The binder covered one face of an alkaline-shock protein from Deinococcus, where a helix runs beside an exposed strand. Such a surface offers side chains to pack against and a backbone edge to pair with. Every structure and every effect on binding described here came from calculation, and none from measurement.

The target sequence was: MLNISKDVIIGIAGFTLQNVSGVKSPTKTIKVDREQDQVSLDLGLTISYGANLLKLCSEVQRSVAENIELMTGLKVRAVNVTVQSVVE

The starting design, an 89-residue minibinder, was: PKLRFILDAKDVFGDEERPDSLKKGPFEFYLPDEDDEDEGAIIRYELEYEIKDGKAYITIYSEKSEEKIKKFAEEKLGIDPKDAIIEIV

The predicted pose of the binder on its target:
């Protein structure tokens, strides 16, 4: 994939989030900001009640950045994580 | 108020040590205020952390109070206040 769109980056992030235990679904859109070969993401999440928030959010941050870098070759500058709500 | 919690990284992340691999801005948490649930009150917390030499340096901000920050750390992060050095920042 030589010309990688924001939609592809959003798709990778969304797929990654589906595989993180404790994340229910994004409550906001996944936002991507790209400058050349560098990307930054803003994620809004809904989290399961009782989850350890630091462990969960750091796993999200790492997993999303790693998958994007692996699949696209782009550098991830930031994955900003906001927990918007907690549900049962 | 803003508090810093300094403790062994294993006490935060369990038996698996996590290298400091990706510090990409603070985390934000919008959580219900358990003392005012009937009104739908929400407390915002900001959290940054760094792991250095096996220790975790966790800085937490809330607009409410230091008591709310300590309760958040214990209940949502599993940080026992007796295991941490706590500093006002």
């Amino acid at each position: 994939m030589l010309n990688i769109s924001k939609d592809v980056i959003i798709g990778i992030a969304g797929f990654t989030l589906q595989n993180v235990s404790g994340v229910k679904s994004p409550t906001k859109t996944i936002k991507v900001d790209r400058e050349q070969d560098q990307v930054s993401l803003d994620l809004g999440l809904t989290i399961s009640y009782g989850a350890n928030l630091l462990k969960l959010c750091s796993e999200v941050q790492r997993s999303v950045a790693e998958n994007i870098e692996l699949m696209t070759g782009l550098k991830v500058r930031a994955v900003n994580v906001t927990v918007q709500s907690v549900v049962e | 108020p803003k508090l810093r919690f300094i403790l062994d990284a294993k006490d935060v992340f369990g038996d698996e040590e996590r290298p400091d691999s990706l510090k990409k801005g603070p985390f934000e948490f919008y959580l219900p205020d358990e003392d005012d649930e009937d009104e739908g009150a929400i407390i915002r917390y900001e959290l940054e952390y760094e792991i250095k030499d096996g220790k975790a340096y966790i800085t937490i901000y809330s607009e409410k109070s230091e008591e709310k920050i300590k309760k958040f750390a214990e209940e949502k992060l599993g940080i026992d206040p007796k295991d941490a050095i706590i500093e006002i920042v």

The binder's second strand paired with the target strand at V81 and V83, while side chains from its strands and both helices gathered around the target's L53 and L54. Each variant was built on the running best and compared with it. Substitutions were always in the binder, and the residues they touched belong to the target.

## Variant 1: F29L, Y30I, K76A

On the pairing strand, F29 rested against the target's L53, C57 and V83, and Y30 against T82 and Q84. In the second helix, K76 met L53 through packing and a backbone hydrogen bond. With all three replaced, computed binding went down sharply. L29 no longer reached C57, I30 lost Q84, and A76 only grazed L53. The smaller side chains probably left the interface underfilled.

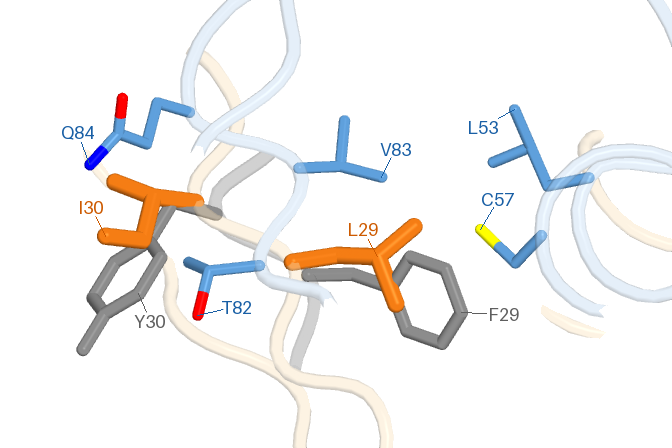
Y30I and F29L beside target L53, C57, T82, V83 and Q84, with old side chains in gray, new ones in orange and target residues in blue. These views use one predicted model apiece and draw its polar contacts as dashes; the discussion ignores those that don't recur across predictions.

## Variant 2: F13Y, K24R, F29L

F13, in the first helix, lay against the target's L54, K24 against Q61, and F29 against L53, C57 and V83. The calculation strongly disfavored this variant. It could not place the binder reliably, so there were no contacts to explain the result.

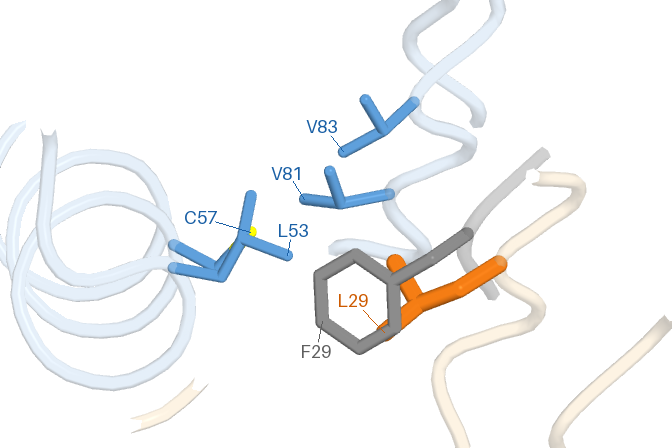
F29L with target L53, C57, V81 and V83.

## Variant 3: F27Y, F29A, K76R

F27, on the pairing strand, spanned the target's L54, C57, S58, Q61 and V81, while F29 and K76 shared L53. Computed binding went down. Y27 gained hydrogen bonds to Q61 and the S58 backbone, and R76 gained one to the backbone of the target's Y49, but A29 hardly reached L53 or V83. The polar gains apparently could not make up for the missing ring.

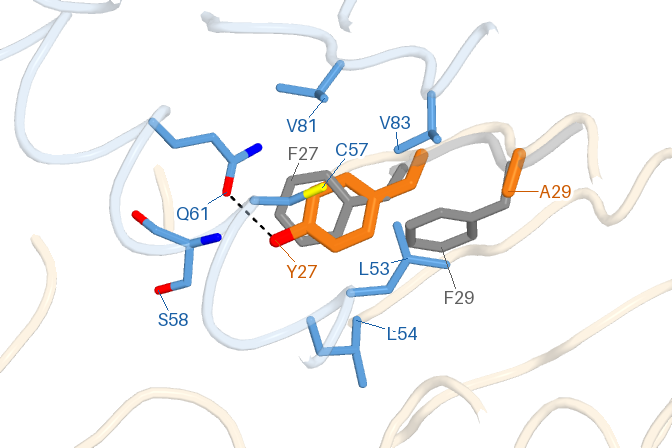
F27Y and F29A near target L53, L54, C57, S58, Q61, V81 and V83.

## Variant 4: F13R, F27L, K76L

Both phenylalanines touched the target's L54, and K76 touched L53. This combination was heavily disfavored by the calculation. R13 left L54, L27 kept only C57 and V81, and L76 still packed against L53 but lacked the backbone hydrogen bond. Taking two hydrophobic partners away from L54 was a likely cost.

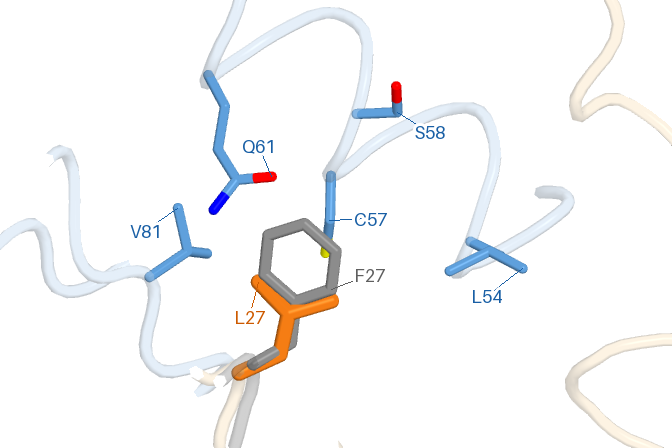
F27L among target L54, C57, S58, Q61 and V81.

## Variant 5: G78D

G78, in the loop after the second helix, only brushed the target's N52. Computed binding stayed about level, and the starting design remained the running best. D78 did form a hydrogen bond to N52, but such a bond may do little more than replace one to water.

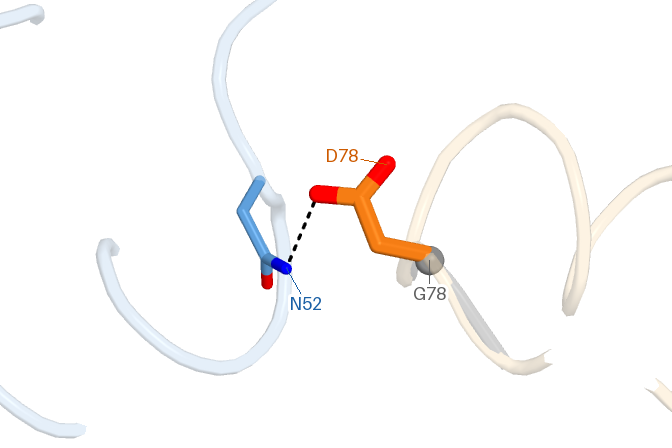
G78D next to target N52.

## Variant 6: F27M

This substitution changed only the ring that spanned the target's L54, C57, S58, Q61 and V81. Computed binding went up, and the variant became the running best. M27 kept L54, C57 and S58, and the binder's L47 now reached L54 too. Methionine is hydrophobic but flexible, so it may have settled against the helix more comfortably than a rigid ring, even while touching less of the target.

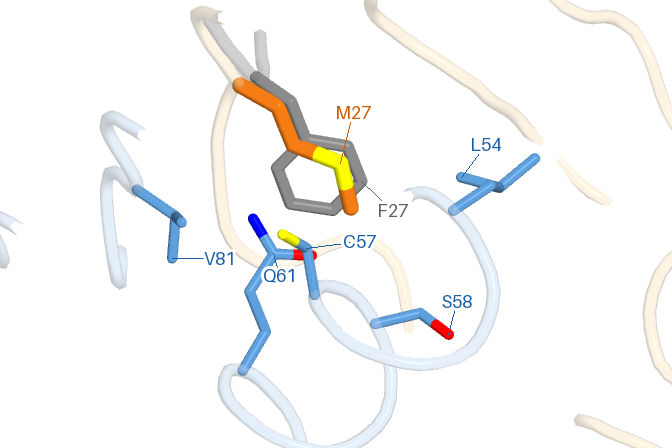
F27M with target L54, C57, S58, Q61 and V81.

## Variant 7: V12A, P26K, E67K

V12, in the first helix, packed against the target's L54. P26, on the pairing strand, skimmed Q61, N80 and V81, and E67, in the second helix, had no steady partner. The calculation favored the trio, and all three were carried forward.

A12 drew back from L54, K67 stayed out of contact, and the backbone of K26 hydrogen-bonded to Q61. Replacing proline frees a backbone NH, which may have helped. The binder's F13 and R18 also reached S58 and its Y49 bonded to Q61, although F29 slipped off C57. No one substitution could be credited.

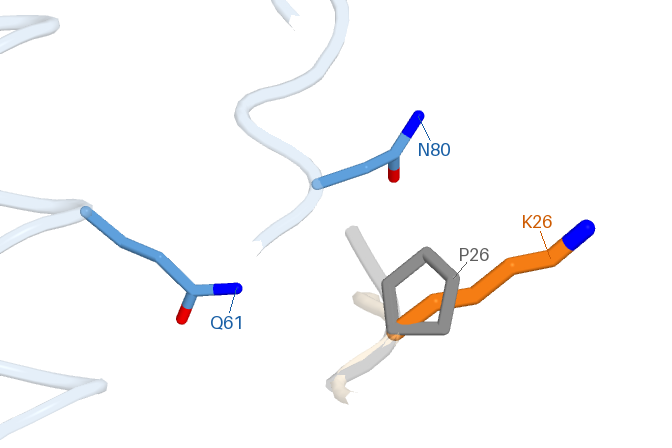
P26K beside target Q61 and N80.

## Variant 8: E16V, L31G, F72L

The loop residue E16 formed a salt bridge with the target's R62. L31, on the pairing strand, leaned on L53, which F72 in the second helix just grazed. Computed binding went down a long way. V16 could not pair with the arginine's charge, and neither G31 nor L72 held any contact. Losing both a charge pair and cover for L53 plausibly explained the drop.

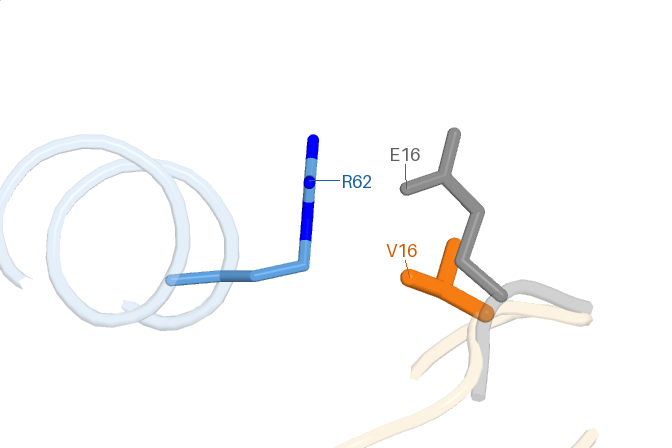
E16V near target R62.

## Variant 9: A12P, F72Y, G78L

All three original residues made only glancing contact: A12 with the target's L54 and K55, F72 with L53, and G78 with N52. The variant was strongly disfavored by the calculation. L78 packed against N52, but the binder's K76 and L77 stopped packing against L53, and L77 lost its backbone bond to N52. The end of the second helix may have shifted, and proline may have strained the first.

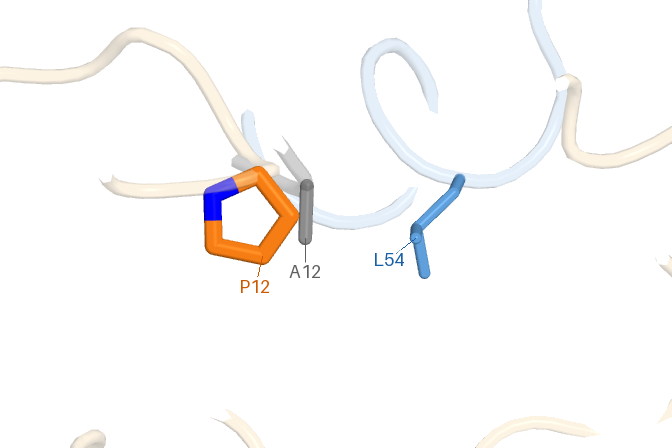
A12P beside target L54.

## Variant 10: R18M, S21N, E28T

In the loop before the pairing strand, R18 hydrogen-bonded to the target's S58, and S21 lightly touched V76 and R77. E28 paired its backbone with V81 and V83 and hydrogen-bonded to T82. Computed binding went up, making this the new running best.

M18 lay against S58 and R62, removing a positive charge from near that arginine. N21 packed against K75 and hydrogen-bonded to E69 and the V76 backbone. T28, a residue well suited to strands, kept the backbone pairing but lost the bond to T82, and the binder's F29 regained C57. A better-anchored loop was a reasonable explanation, though the three substitutions were never separated.

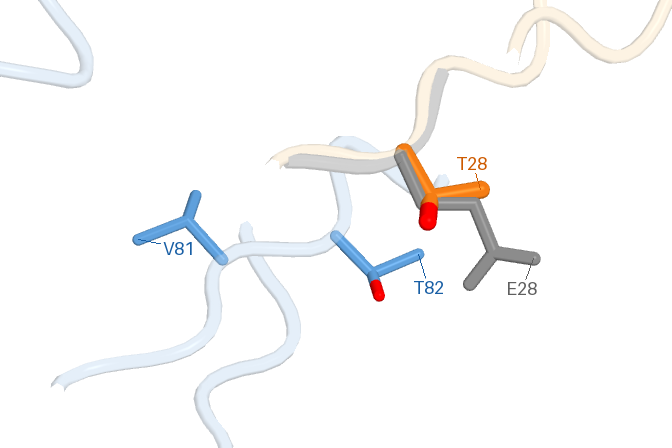
E28T alongside target V81 and T82.

## Variant 11: F13I, L22T, L77S

F13 covered the target's L54 and S58, the loop residue L22 met Q61, and L77, in the second helix, packed against L53 and L54. The calculation disfavored replacing them. I13 and T22 made only faint contact, and S77 kept just the backbone bond to N52. These smaller side chains probably left the two target leucines too exposed.

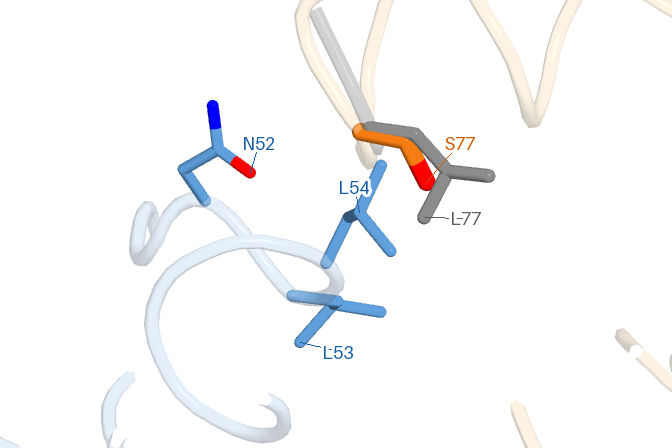
L77S with target N52, L53 and L54.

## Variant 12: D11S, F29V, E34R

D11, in the first helix, brushed the target's K55, F29 sat against L53, C57 and V83, and the loop residue E34 hydrogen-bonded to the target's Y49. Here computed binding went down. S11 remained marginal, V29 fell short of C57, and R34 found no steady partner. Both the lost ring and the lost hydrogen bond may have contributed.

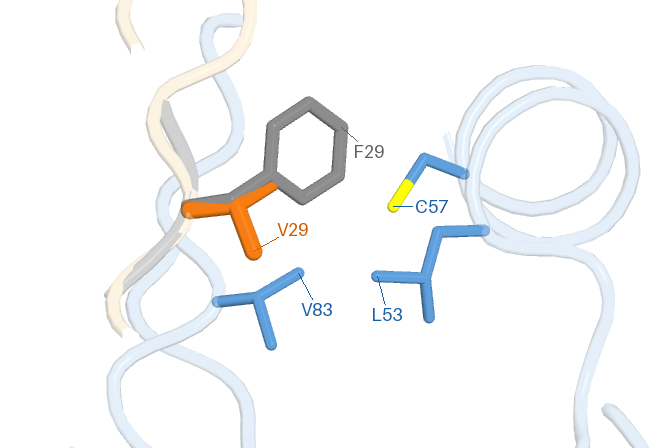
F29V among target L53, C57 and V83.

## Variant 13: Y49F

The binder's own Y49, on its third strand, packed against the target's Q61 and hydrogen-bonded to it. Removing the hydroxyl left computed binding essentially unchanged, and the running best kept its tyrosine. F49 still packed against Q61, suggesting that the hydrogen bond added little.

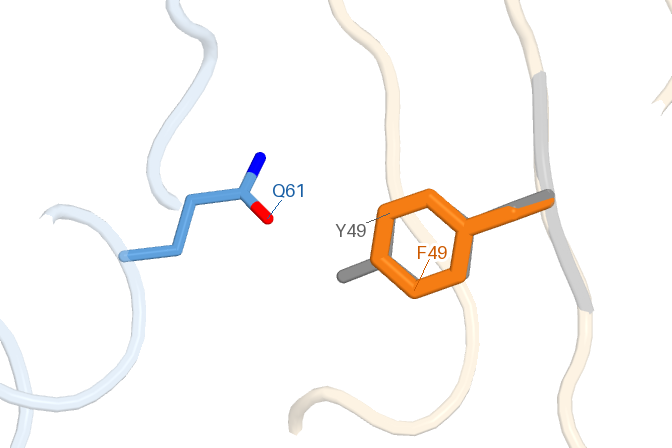
The binder's Y49F beside target Q61.

## Variant 14: K26I, F29L, L77Q

The backbone of K26 bonded to the target's Q61, while F29 and L77 both covered L53, with F29 also reaching C57 and L77 reaching L54. Computed binding went down steeply. I26 traded the Q61 bond for packing against N80, and L29 missed C57. Q77 kept leucine's contacts and added a bond to the L54 backbone, but a polar amide was probably a poor match for two leucines.

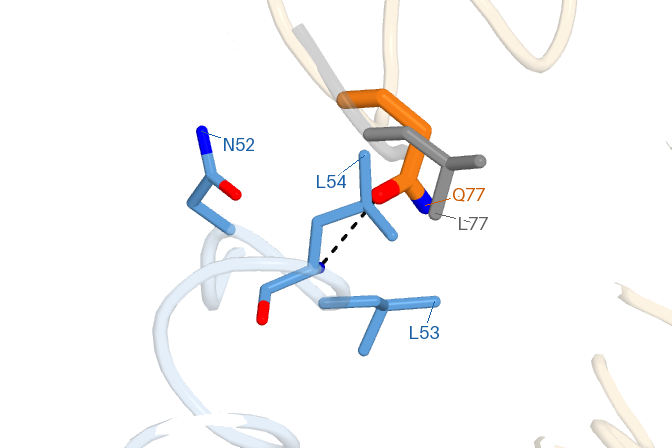
L77Q near target N52, L53 and L54.

## Variant 15: A12I, G14Q, E17Q

A12 barely reached the target's L54 and K55, and in the following loop G14 grazed K55 and E17 grazed R62. This set was disfavored by the calculation. I12 packed against L54, Q14 stayed peripheral and Q17 lost touch, while the binder's P19 and L22 came away from R62 and Q61. Added bulk may have displaced the loop, and removing a negative charge near R62 may also have hurt.

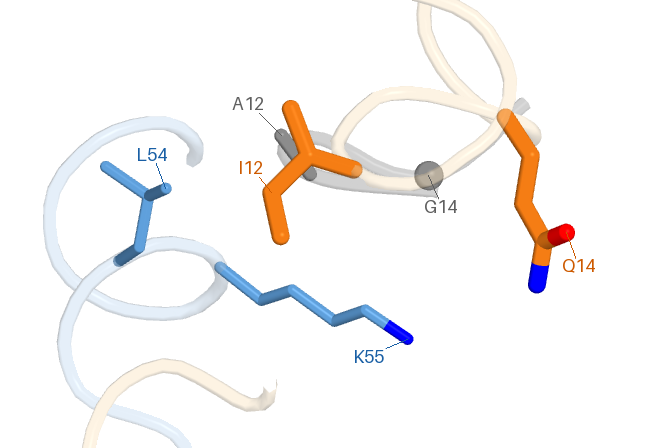
A12I and G14Q beside target L54 and K55.

## Variant 16: D11I, A12M, L47V

D11 lay at the fringe of the target's K55, while A12 and the third strand's L47 lightly touched L54. The calculation disfavored the variant by a wide margin. I11 gained nothing and V47 lost contact. M12 packed against L54, but the binder's M18, L22 and L77 lost S58, Q61 and L53, respectively. Again, a larger residue at 12 may have pushed other parts away.

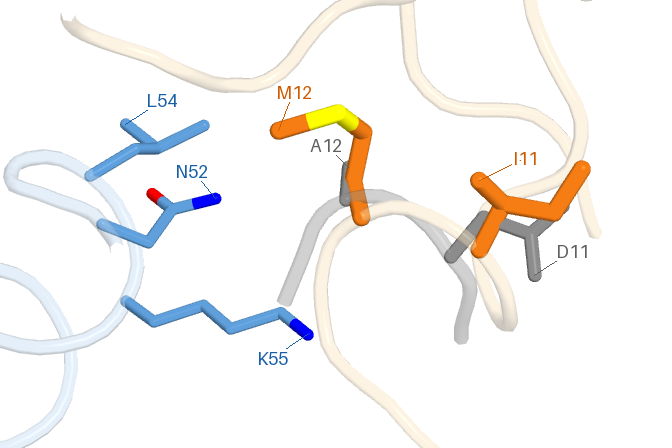
A12M and D11I near target N52, L54 and K55.

## Variant 17: G14W, L22Y, F29V

G14 skimmed the target's K55, L22 rested on Q61, and F29 lay against L53, C57 and V83. Computed binding went down substantially. W14 found little to hold, and V29 again missed C57. Y22 packed against A65 and hydrogen-bonded to E69, while the binder's N21 lost both E69 and K75. The tyrosine seemed to take over a neighbour's partner more than add to the interface.

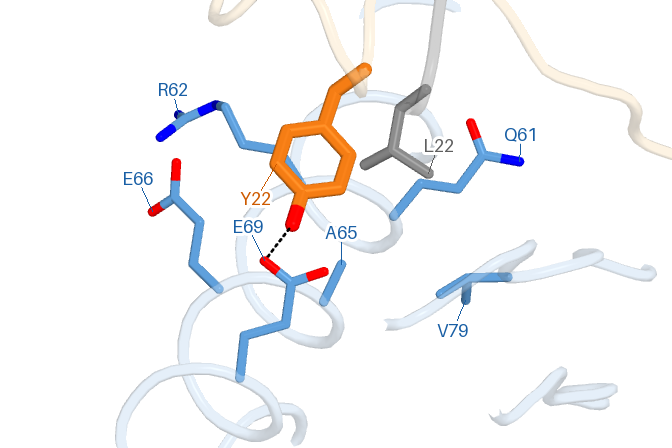
L22Y with target Q61, R62, A65, E66, E69 and V79.

## The design and its target

The overall best was variant 10, which carried V12A, R18M, S21N, P26K, F27M, E28T and E67K. Its computed binding was far above that of the starting design, and its interface was predicted with confidence.

Its sequence was: PKLRFILDAKDAFGDEEMPDNLKKGKMTFYLPDEDDEDEGAIIRYELEYEIKDGKAYITIYSEKSEKKIKKFAEEKLGIDPKDAIIEIV

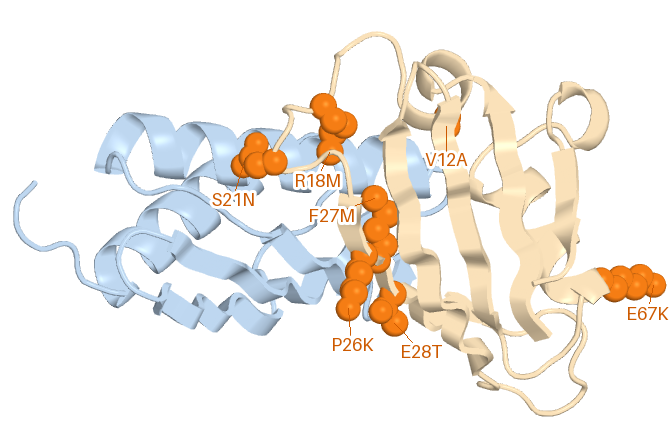
The whole final complex, with the target in pale blue, the binder in pale orange and side chains that differ from the start as orange spheres.

The predictions favored hydrophobic cover for the target's L53, L54 and C57, supplied by the binder's F13, M27, F29, L31 and L77, with K76 also holding L53. Methionine at 27 was the only substitution to improve computed binding by itself. Every variant that replaced F13, F29, K76 or L77 was disfavored, although each carried other changes too.

Around that core, the favored design paired the backbone of positions 28 and 30 with the target's V81 and V83, and that of position 26 with Q61. Its loop offered an acidic E16 and a neutral M18 to the target's R62, and a polar N21 to E69 and V76.

The predictions argued against shrinking the core side chains, making them polar, or adding bulk at 12 and 14, though this evidence came from combined substitutions. They gave no reward for an isolated hydrogen bond at 49 or 78. They favored a close hydrophobic fit beside a paired strand.